Scientist: The target is a DUF1428 domain-containing protein from unclassified Massilia, possibly just one domain: MSRRCAAIWREFGAQEFRECVADDVKPGKLTSFPQSVDLRDGELVVFSWIVYPSRARRDEVNAKVMDDPRMAEFMKPENIPFDGKRMMIGGFEMVVDA

The starting nanobody, numbered sequentially along its chain: QVQLQESGGGLVQPGGSLRLSCAASGSDFYRYLMGWYRQPPGKQREWVATIFSNGSTEYADSVKGRFAISRDNAKNTVYLQMNDLKPEDTAVYYCNAVYLFLFSWGQGTQVTVSS

Predicted structure:
Amino acid sequence: MSRRCAAIWREFGAQEFRECVADDVKPGKLTSFPQSVDLRDGELVVFSWIVYPSRARRDEVNAKVMDDPRMAEFMKPENIPFDGKRMMIGGFEMVVDA
Amino acid sequence: QVQLQESGGGLVQPGGSLRLSCAASGSDFYRYLMGWYRQPPGKQREWVATIFSNGSTEYADSVKGRFAISRDNAKNTVYLQMNDLKPEDTAVYYCNAVYLFLFSWGQGTQVTVSS
Repeated sequence: MSRRCAAIWREFGAQEFRECVADDVKPGKLTSFPQSVDLRDGELVVFSWIVYPSRARRDEVNAKVMDDPRMAEFMKPENIPFDGKRMMIGGFEMVVDA
Repeated sequence: QVQLQESGGGLVQPGGSLRLSCAASGSDFYRYLMGWYRQPPGKQREWVATIFSNGSTEYADSVKGRFAISRDNAKNTVYLQMNDLKPEDTAVYYCNAVYLFLFSWGQGTQVTVSS
């Protein structure tokens, strides 16, 4: 899903599409990435982000992506997790672009 | 995340019809890809049909021409009209909603096709 999806997002105007697997992510005493998604034994946390030129362009790009017929390929059972409740999604404003 | 509740399952004879409904809670339903999946007894869950936010549809070959997926954005509901039902259509049917990387599943509704 990831590389094919990234190409679609970039085609419609996303500036960056990144997806990373946990490399050095540890449980915390009070909070941590594993706790936030109720990570189970044998699983790895995935952290992904998409960069857009603006909030308005994000909404426009996302709407175009969701209407693209190529998204149907990613609806195959092997590509869809059965437990989507263990995901976190949010929008952020980039305040430092170094 | 959107919450989903399927209904409309039941027992039907071969050649019969059923209409499944999936009610979604939450705003922005119109932005979601909606789908139907099924899990036959003793088998893995398989894709049945998808309806995009723009109303276009895709179907698995095994149901093409017999099943029709539709949506009513005013009622936050997606439907699966199942015609010419066969014993191999027996399964628990699940509704699914996808927006970006958010995936939501319903609890399932049983469809049994038996003479």

Colleague: All structures and binding changes here are a model's predictions, not measurements.

Scientist: What does N54K+L102Q do to the nanobody?

Colleague: Predicted affinity increases greatly, making this the baseline. The starting design has no reliable docked position. Now Lys54 in CDR2 rests against the target's Asp67, while Gln102 in CDR3 hydrogen-bonds to the target's Met87 backbone and touches Ile89. Either mutation, or both, could be responsible.

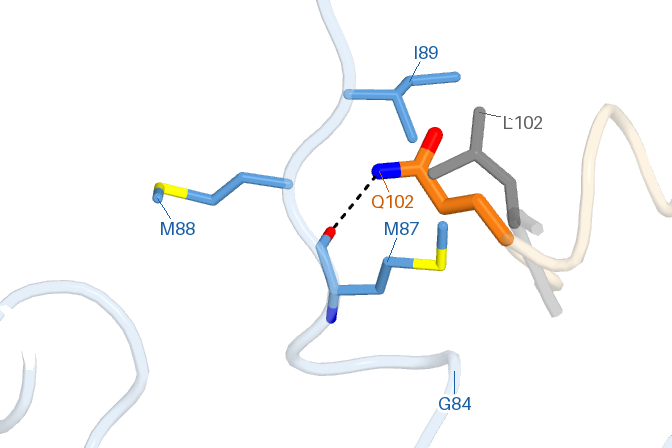
L102Q beside the target's Met87 and Ile89, with the old side chain gray, the new one orange and target residues blue. Dashes in these pictures mark polar contacts in a single prediction; only those that persist from model to model count as bonds in the text.

Scientist: What about F52R+L100I?

Colleague: That is a large predicted loss. In the baseline, Phe52 lies against the target's Asp67, Pro69 and Ala72, and Leu100 against its Trp9, Asn62 and Met66. With a charge replacing the ring and the leucine's branch shifted, the model finds no convincing complex.

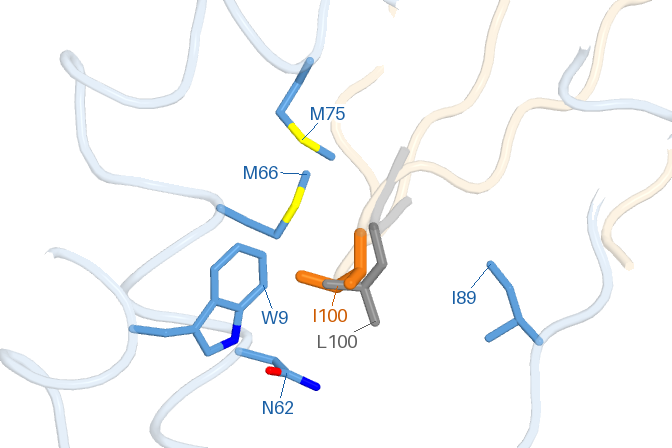
L100I near the target's Trp9, Asn62 and Met66.

Scientist: And E58I+F101L?

Colleague: By the model, it is far less likely to bind, and its placement becomes uncertain. Glu58 in CDR2 only grazes the target's Pro69, but Phe101 in CDR3 fills a hydrophobic pocket of Trp9, Met71, Phe74, Met75, Ile80, Phe82 and Met87. Shrinking it is the likelier cause, though this pair cannot prove that.

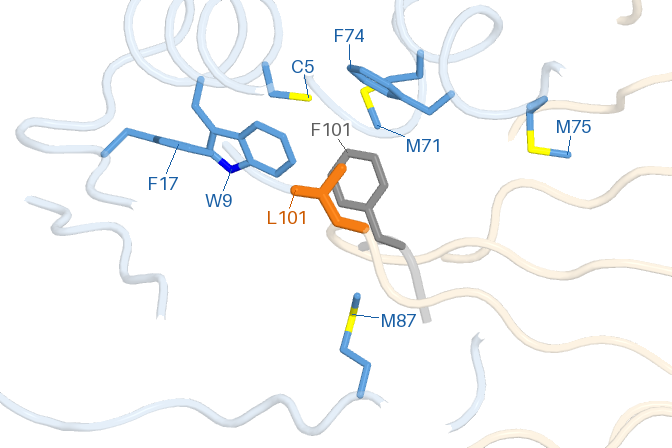
F101L among the target's Trp9, Met71, Phe74 and Met87.

Scientist: How does F101Y fare?

Colleague: Predicted affinity decreases sharply, and again no dependable arrangement emerges. Tyrosine adds only a hydroxyl, which may be costly to bury among the target's greasy side chains.

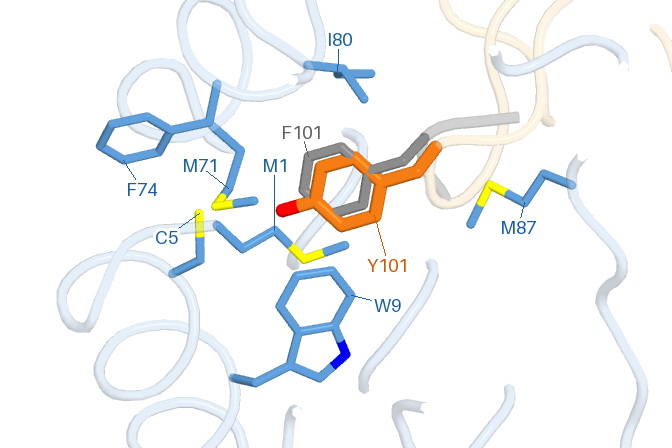
F101Y among the target's Trp9, Met71, Phe74 and Ile80.

Scientist: What happens with N96S+L100F, both in CDR3?

Colleague: The pair is predicted to be strongly deleterious, leaving the docking unresolved. Asn96 touches the target's Pro77 in the baseline. Serine may fall short of it, or phenylalanine may crowd Leu100's place beside the target's Trp9 and Met66.

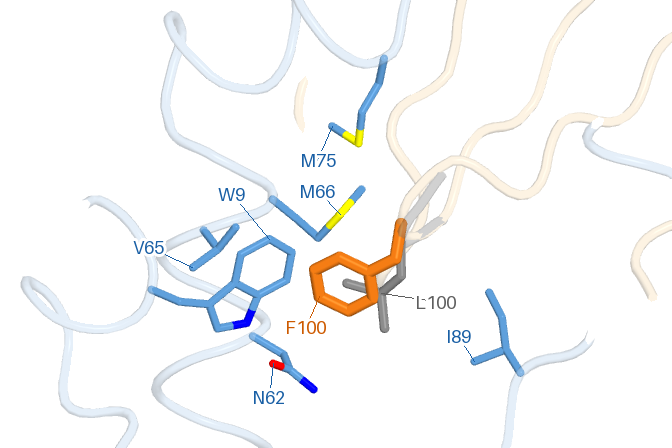
L100F near the target's Trp9, Asn62 and Met66.

Scientist: Next door, Y99H?

Colleague: Predicted affinity decreases. Tyr99 covers the target's Met66 and Ile89, whereas the smaller, more polar histidine only brushes Met66 and probably shields that nonpolar surface less well. The binder's Phe103 also loses contact with the target's Lys85.

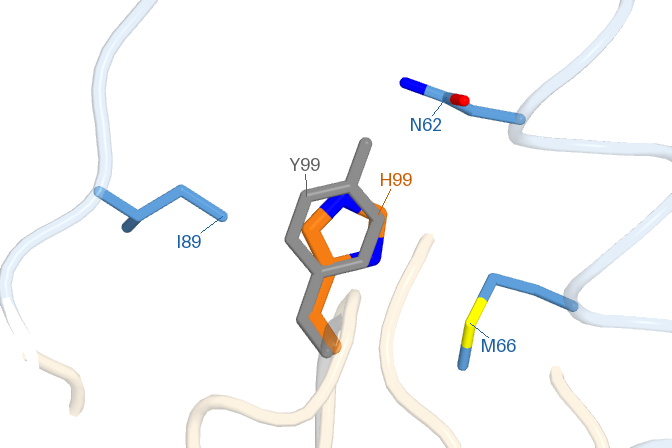
Y99H beside the target's Met66 and Ile89.

Scientist: What does S53T do in CDR2?

Colleague: It gives a predicted loss. Ser53 skims the target's Asp67, and threonine forms a hydrogen bond to it, so the contacts do not explain the result.

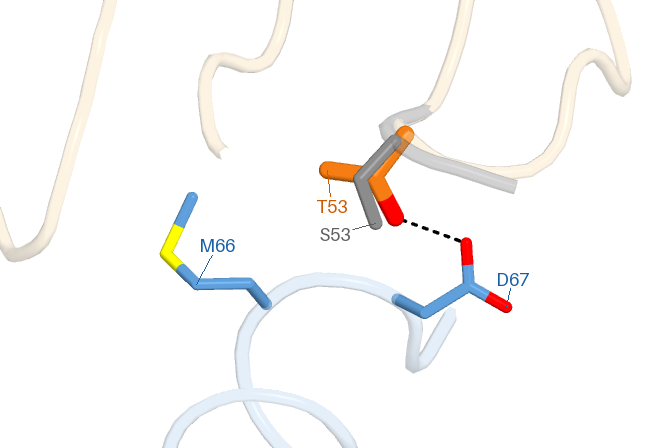
S53T beside the target's Met66 and Asp67.

Scientist: And F103Y in CDR3?

Colleague: This design is more likely to bind, by the model, and becomes the baseline. Tyrosine keeps the ring's contacts with the target's Pro77, Ile80, Gly84 and Lys85, and adds hydrogen bonds to the Gly84 backbone, one from its own backbone. The binder's Gln1 also bonds to the Lys85 backbone. These polar links plausibly secure the loop.

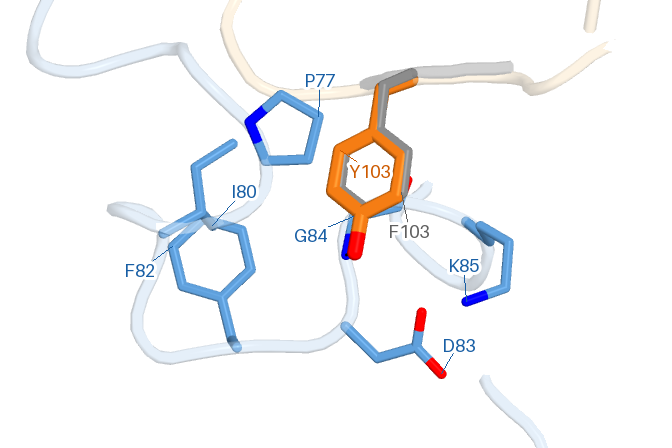
F103Y near the target's Pro77, Ile80, Gly84 and Lys85.

Scientist: What about E58L?

Colleague: It is predicted to be neutral, so the baseline stands. Glutamate hardly reaches the target's Pro69, and leucine makes no lasting contact, which suggests a peripheral position.

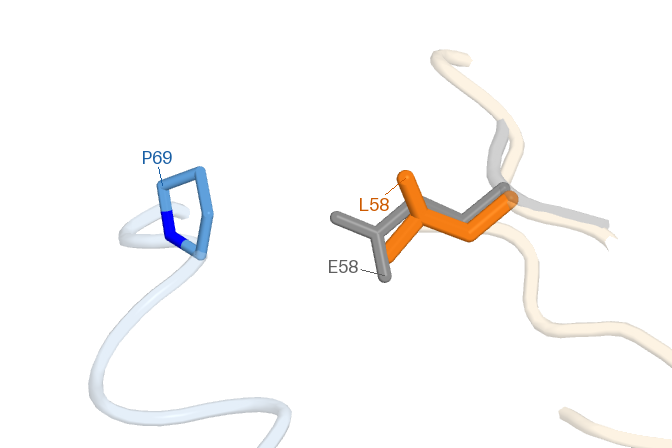
E58L near the target's Pro69.

Scientist: How does R31D+Y99F come out?

Colleague: The model makes it less likely to bind. Arg31 in CDR1 lightly touches the target's Asp59 and Met66; aspartate keeps only Met66 and might be repelled by Asp59. Phe99 retains the target's Met66 but loses Ile89, as histidine does. Either change could matter.

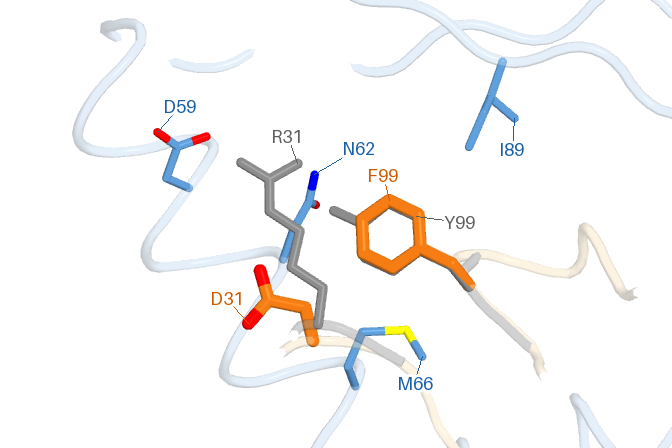
R31D+Y99F near the target's Asp59, Met66 and Ile89.

Scientist: And N96Y?

Colleague: That brings a predicted gain and is carried forward. Tyrosine still meets the target's Pro77, and its longer reach probably allows the new hydrogen bond to the Met75 backbone. The binder's Lys54 also gains a backbone hydrogen bond to the target's Asp67. These apparently outweigh the framework's Tyr37 losing the target's Glu78, and Tyr103 losing Pro77.

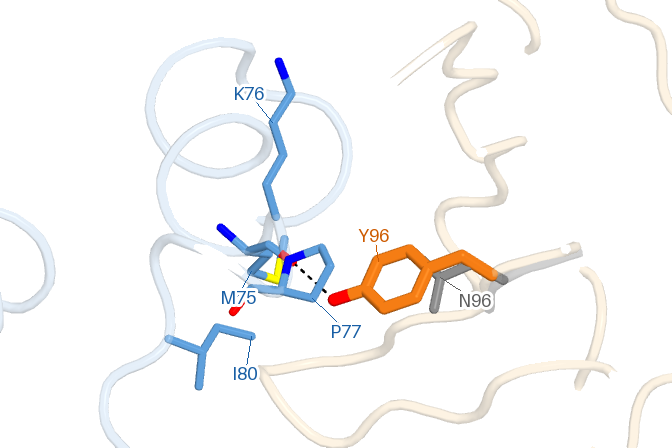
N96Y beside the target's Met75 and Pro77.

Scientist: What follows from R31K+Y103H?

Colleague: Predicted affinity decreases. Lys31 loses the faint contact with the target's Asp59. His103 keeps the backbone-to-backbone bond with Gly84, but gives up the other bond to it and the contacts with Ile80 and Asp83, perhaps because it is shorter. The binder's Tyr37 regains its bond to Glu78, while Lys54 loses its bond to Asp67.

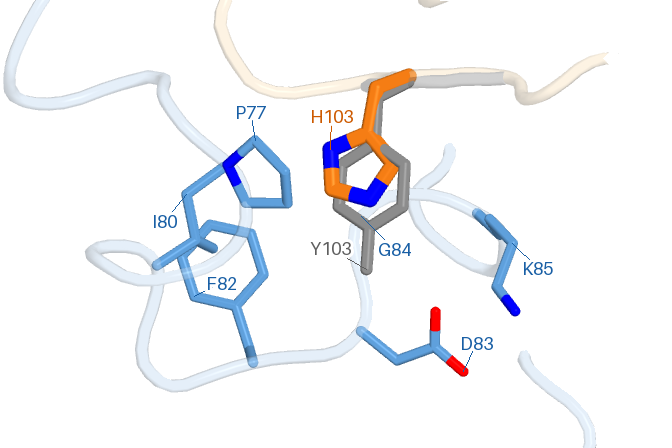
Y103H near the target's Ile80, Asp83, Gly84 and Lys85.

Scientist: What does F101Y do on this baseline?

Colleague: It is predicted to be deleterious here too, though less severely. Tyrosine touches the same target residues as phenylalanine, now including Cys5. The contact pattern does not explain the loss, but a poorly accommodated hydroxyl would fit both designs.

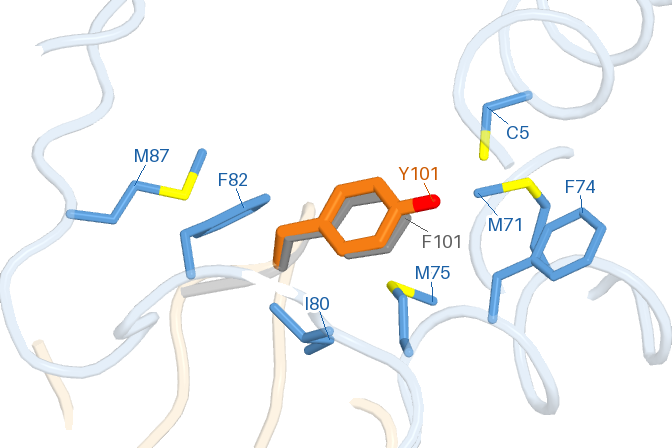
F101Y among the target's Cys5, Phe74, Phe82 and Met87.

Scientist: And F52P+L100M?

Colleague: The result is a predicted loss. Met100 preserves leucine's contacts, but Pro52 leaves the target's Pro69 and Ala72 and only grazes Met66 and Asp67. The binder's Lys54 stops resting against Asp67, although Ser53 gains a bond there and Tyr37 one to Glu78. The missing ring is the likelier cause, but methionine is not cleared.

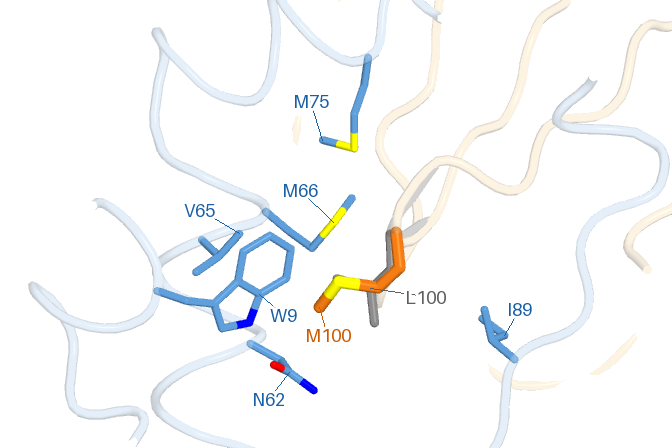
L100M near the target's Trp9, Asn62 and Met66.

Scientist: What about F101L alone?

Colleague: Predicted affinity decreases steeply. Leucine still reaches the target's Met75, Ile80, Phe82 and Met87, but loses Cys5, Trp9, Met71 and Phe74. Being hydrophobic seems insufficient unless the side chain also fills the pocket.

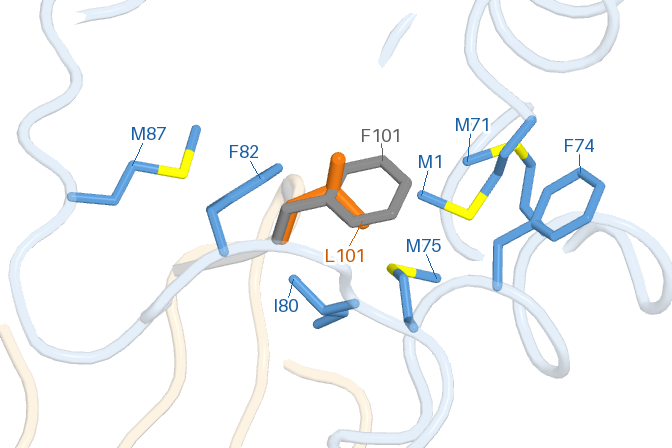
F101L among the target's Met75, Ile80, Phe82 and Met87.

Scientist: And L100Y?

Colleague: By the model, binding becomes much less likely. Tyrosine keeps the target's Trp9 but trades Asn62 and Met66 for Met87 and Ile89. Meanwhile the binder's Tyr99 loses Ile89 and Phe101 loses Trp9, suggesting that the bulky ring displaces its neighbors.

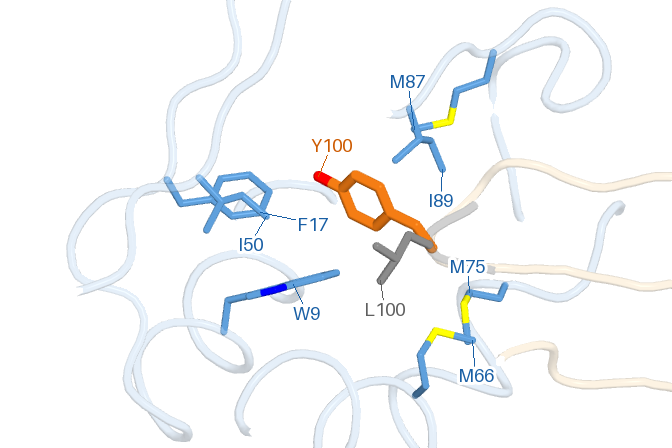
L100Y near the target's Trp9, Met66, Met87 and Ile89.

Scientist: How does R31K+F52Y compare?

Colleague: Predicted affinity is essentially unchanged, and the baseline stays. Tyr52 keeps phenylalanine's contacts with the target's Asp67, Pro69 and Ala72. Lys31 again loses Asp59, and Lys54 its backbone bond to Asp67. Both changes are shared with R31K+Y103H, which points to histidine as the liability there.

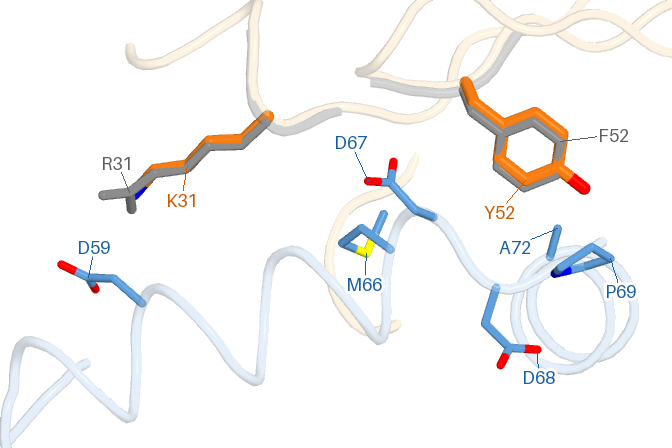
R31K+F52Y near the target's Asp59, Asp67, Pro69 and Ala72.

Scientist: What about K54R+Y96N?

Colleague: It is predicted to be deleterious. Arg54 forms a salt bridge with the target's Asp67 but lacks lysine's backbone bond. Asn96 keeps Pro77 and loses the bond to Met75, while the binder's Tyr37 and Tyr103 recover Glu78 and Pro77, respectively. Undoing N96Y could explain the loss, so arginine's own effect is unknown.

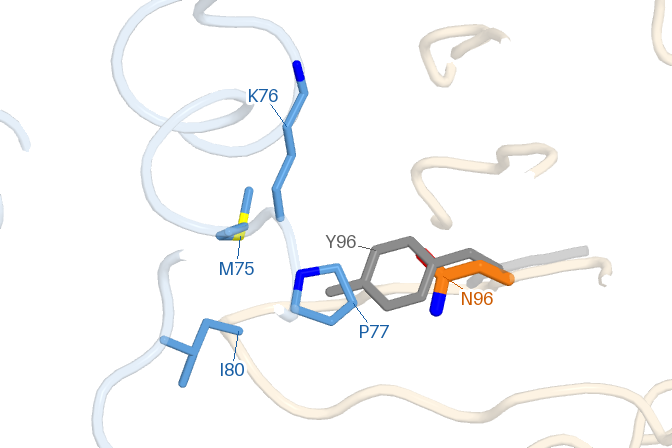
Y96N beside the target's Met75 and Pro77.

Scientist: Which design is best overall?

Colleague: The one carrying N54K+N96Y+L102Q+F103Y, with a confidently modelled interface and a large predicted gain over the start: QVQLQESGGGLVQPGGSLRLSCAASGSDFYRYLMGWYRQPPGKQREWVATIFSKGSTEYADSVKGRFAISRDNAKNTVYLQMNDLKPEDTAVYYCYAVYLFQYSWGQGTQVTVSS

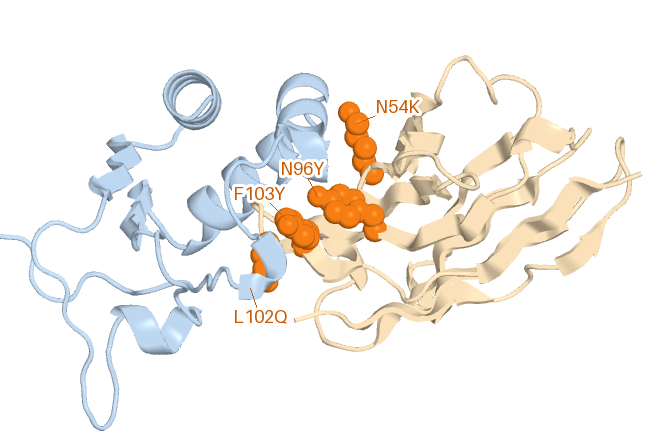
The whole final complex, with the target pale blue, the binder pale orange and side chains that differ from the start as orange spheres.

Scientist: So what does this target want from a binder?

Colleague: The predictions favor a hydrophobic CDR3 core: phenylalanine at 101 filling the pocket around the target's Trp9, Phe74 and Met87, leucine at 100 beside it, and tyrosine at 99 spanning Met66 and Ile89. Around that core, they favor hydrogen bonds to the target's backbone, from Tyr96 to Met75, Tyr103 to Gly84 and Gln102 to Met87. In CDR2, they favor an aromatic ring at 52 against the target's Pro69 and Ala72, with lysine at 54 beside Asp67, although the evidence for these and for Gln102 comes from paired mutations.

The binder's position 58 tolerates leucine, and 31 appears to tolerate lysine. The predictions argue against shrinking Phe101 or giving it a hydroxyl, against a bulky ring at 100, and against histidine at 99 or probably 103. Threonine at 53 is disfavored too, showing that a new hydrogen bond does not guarantee a predicted gain.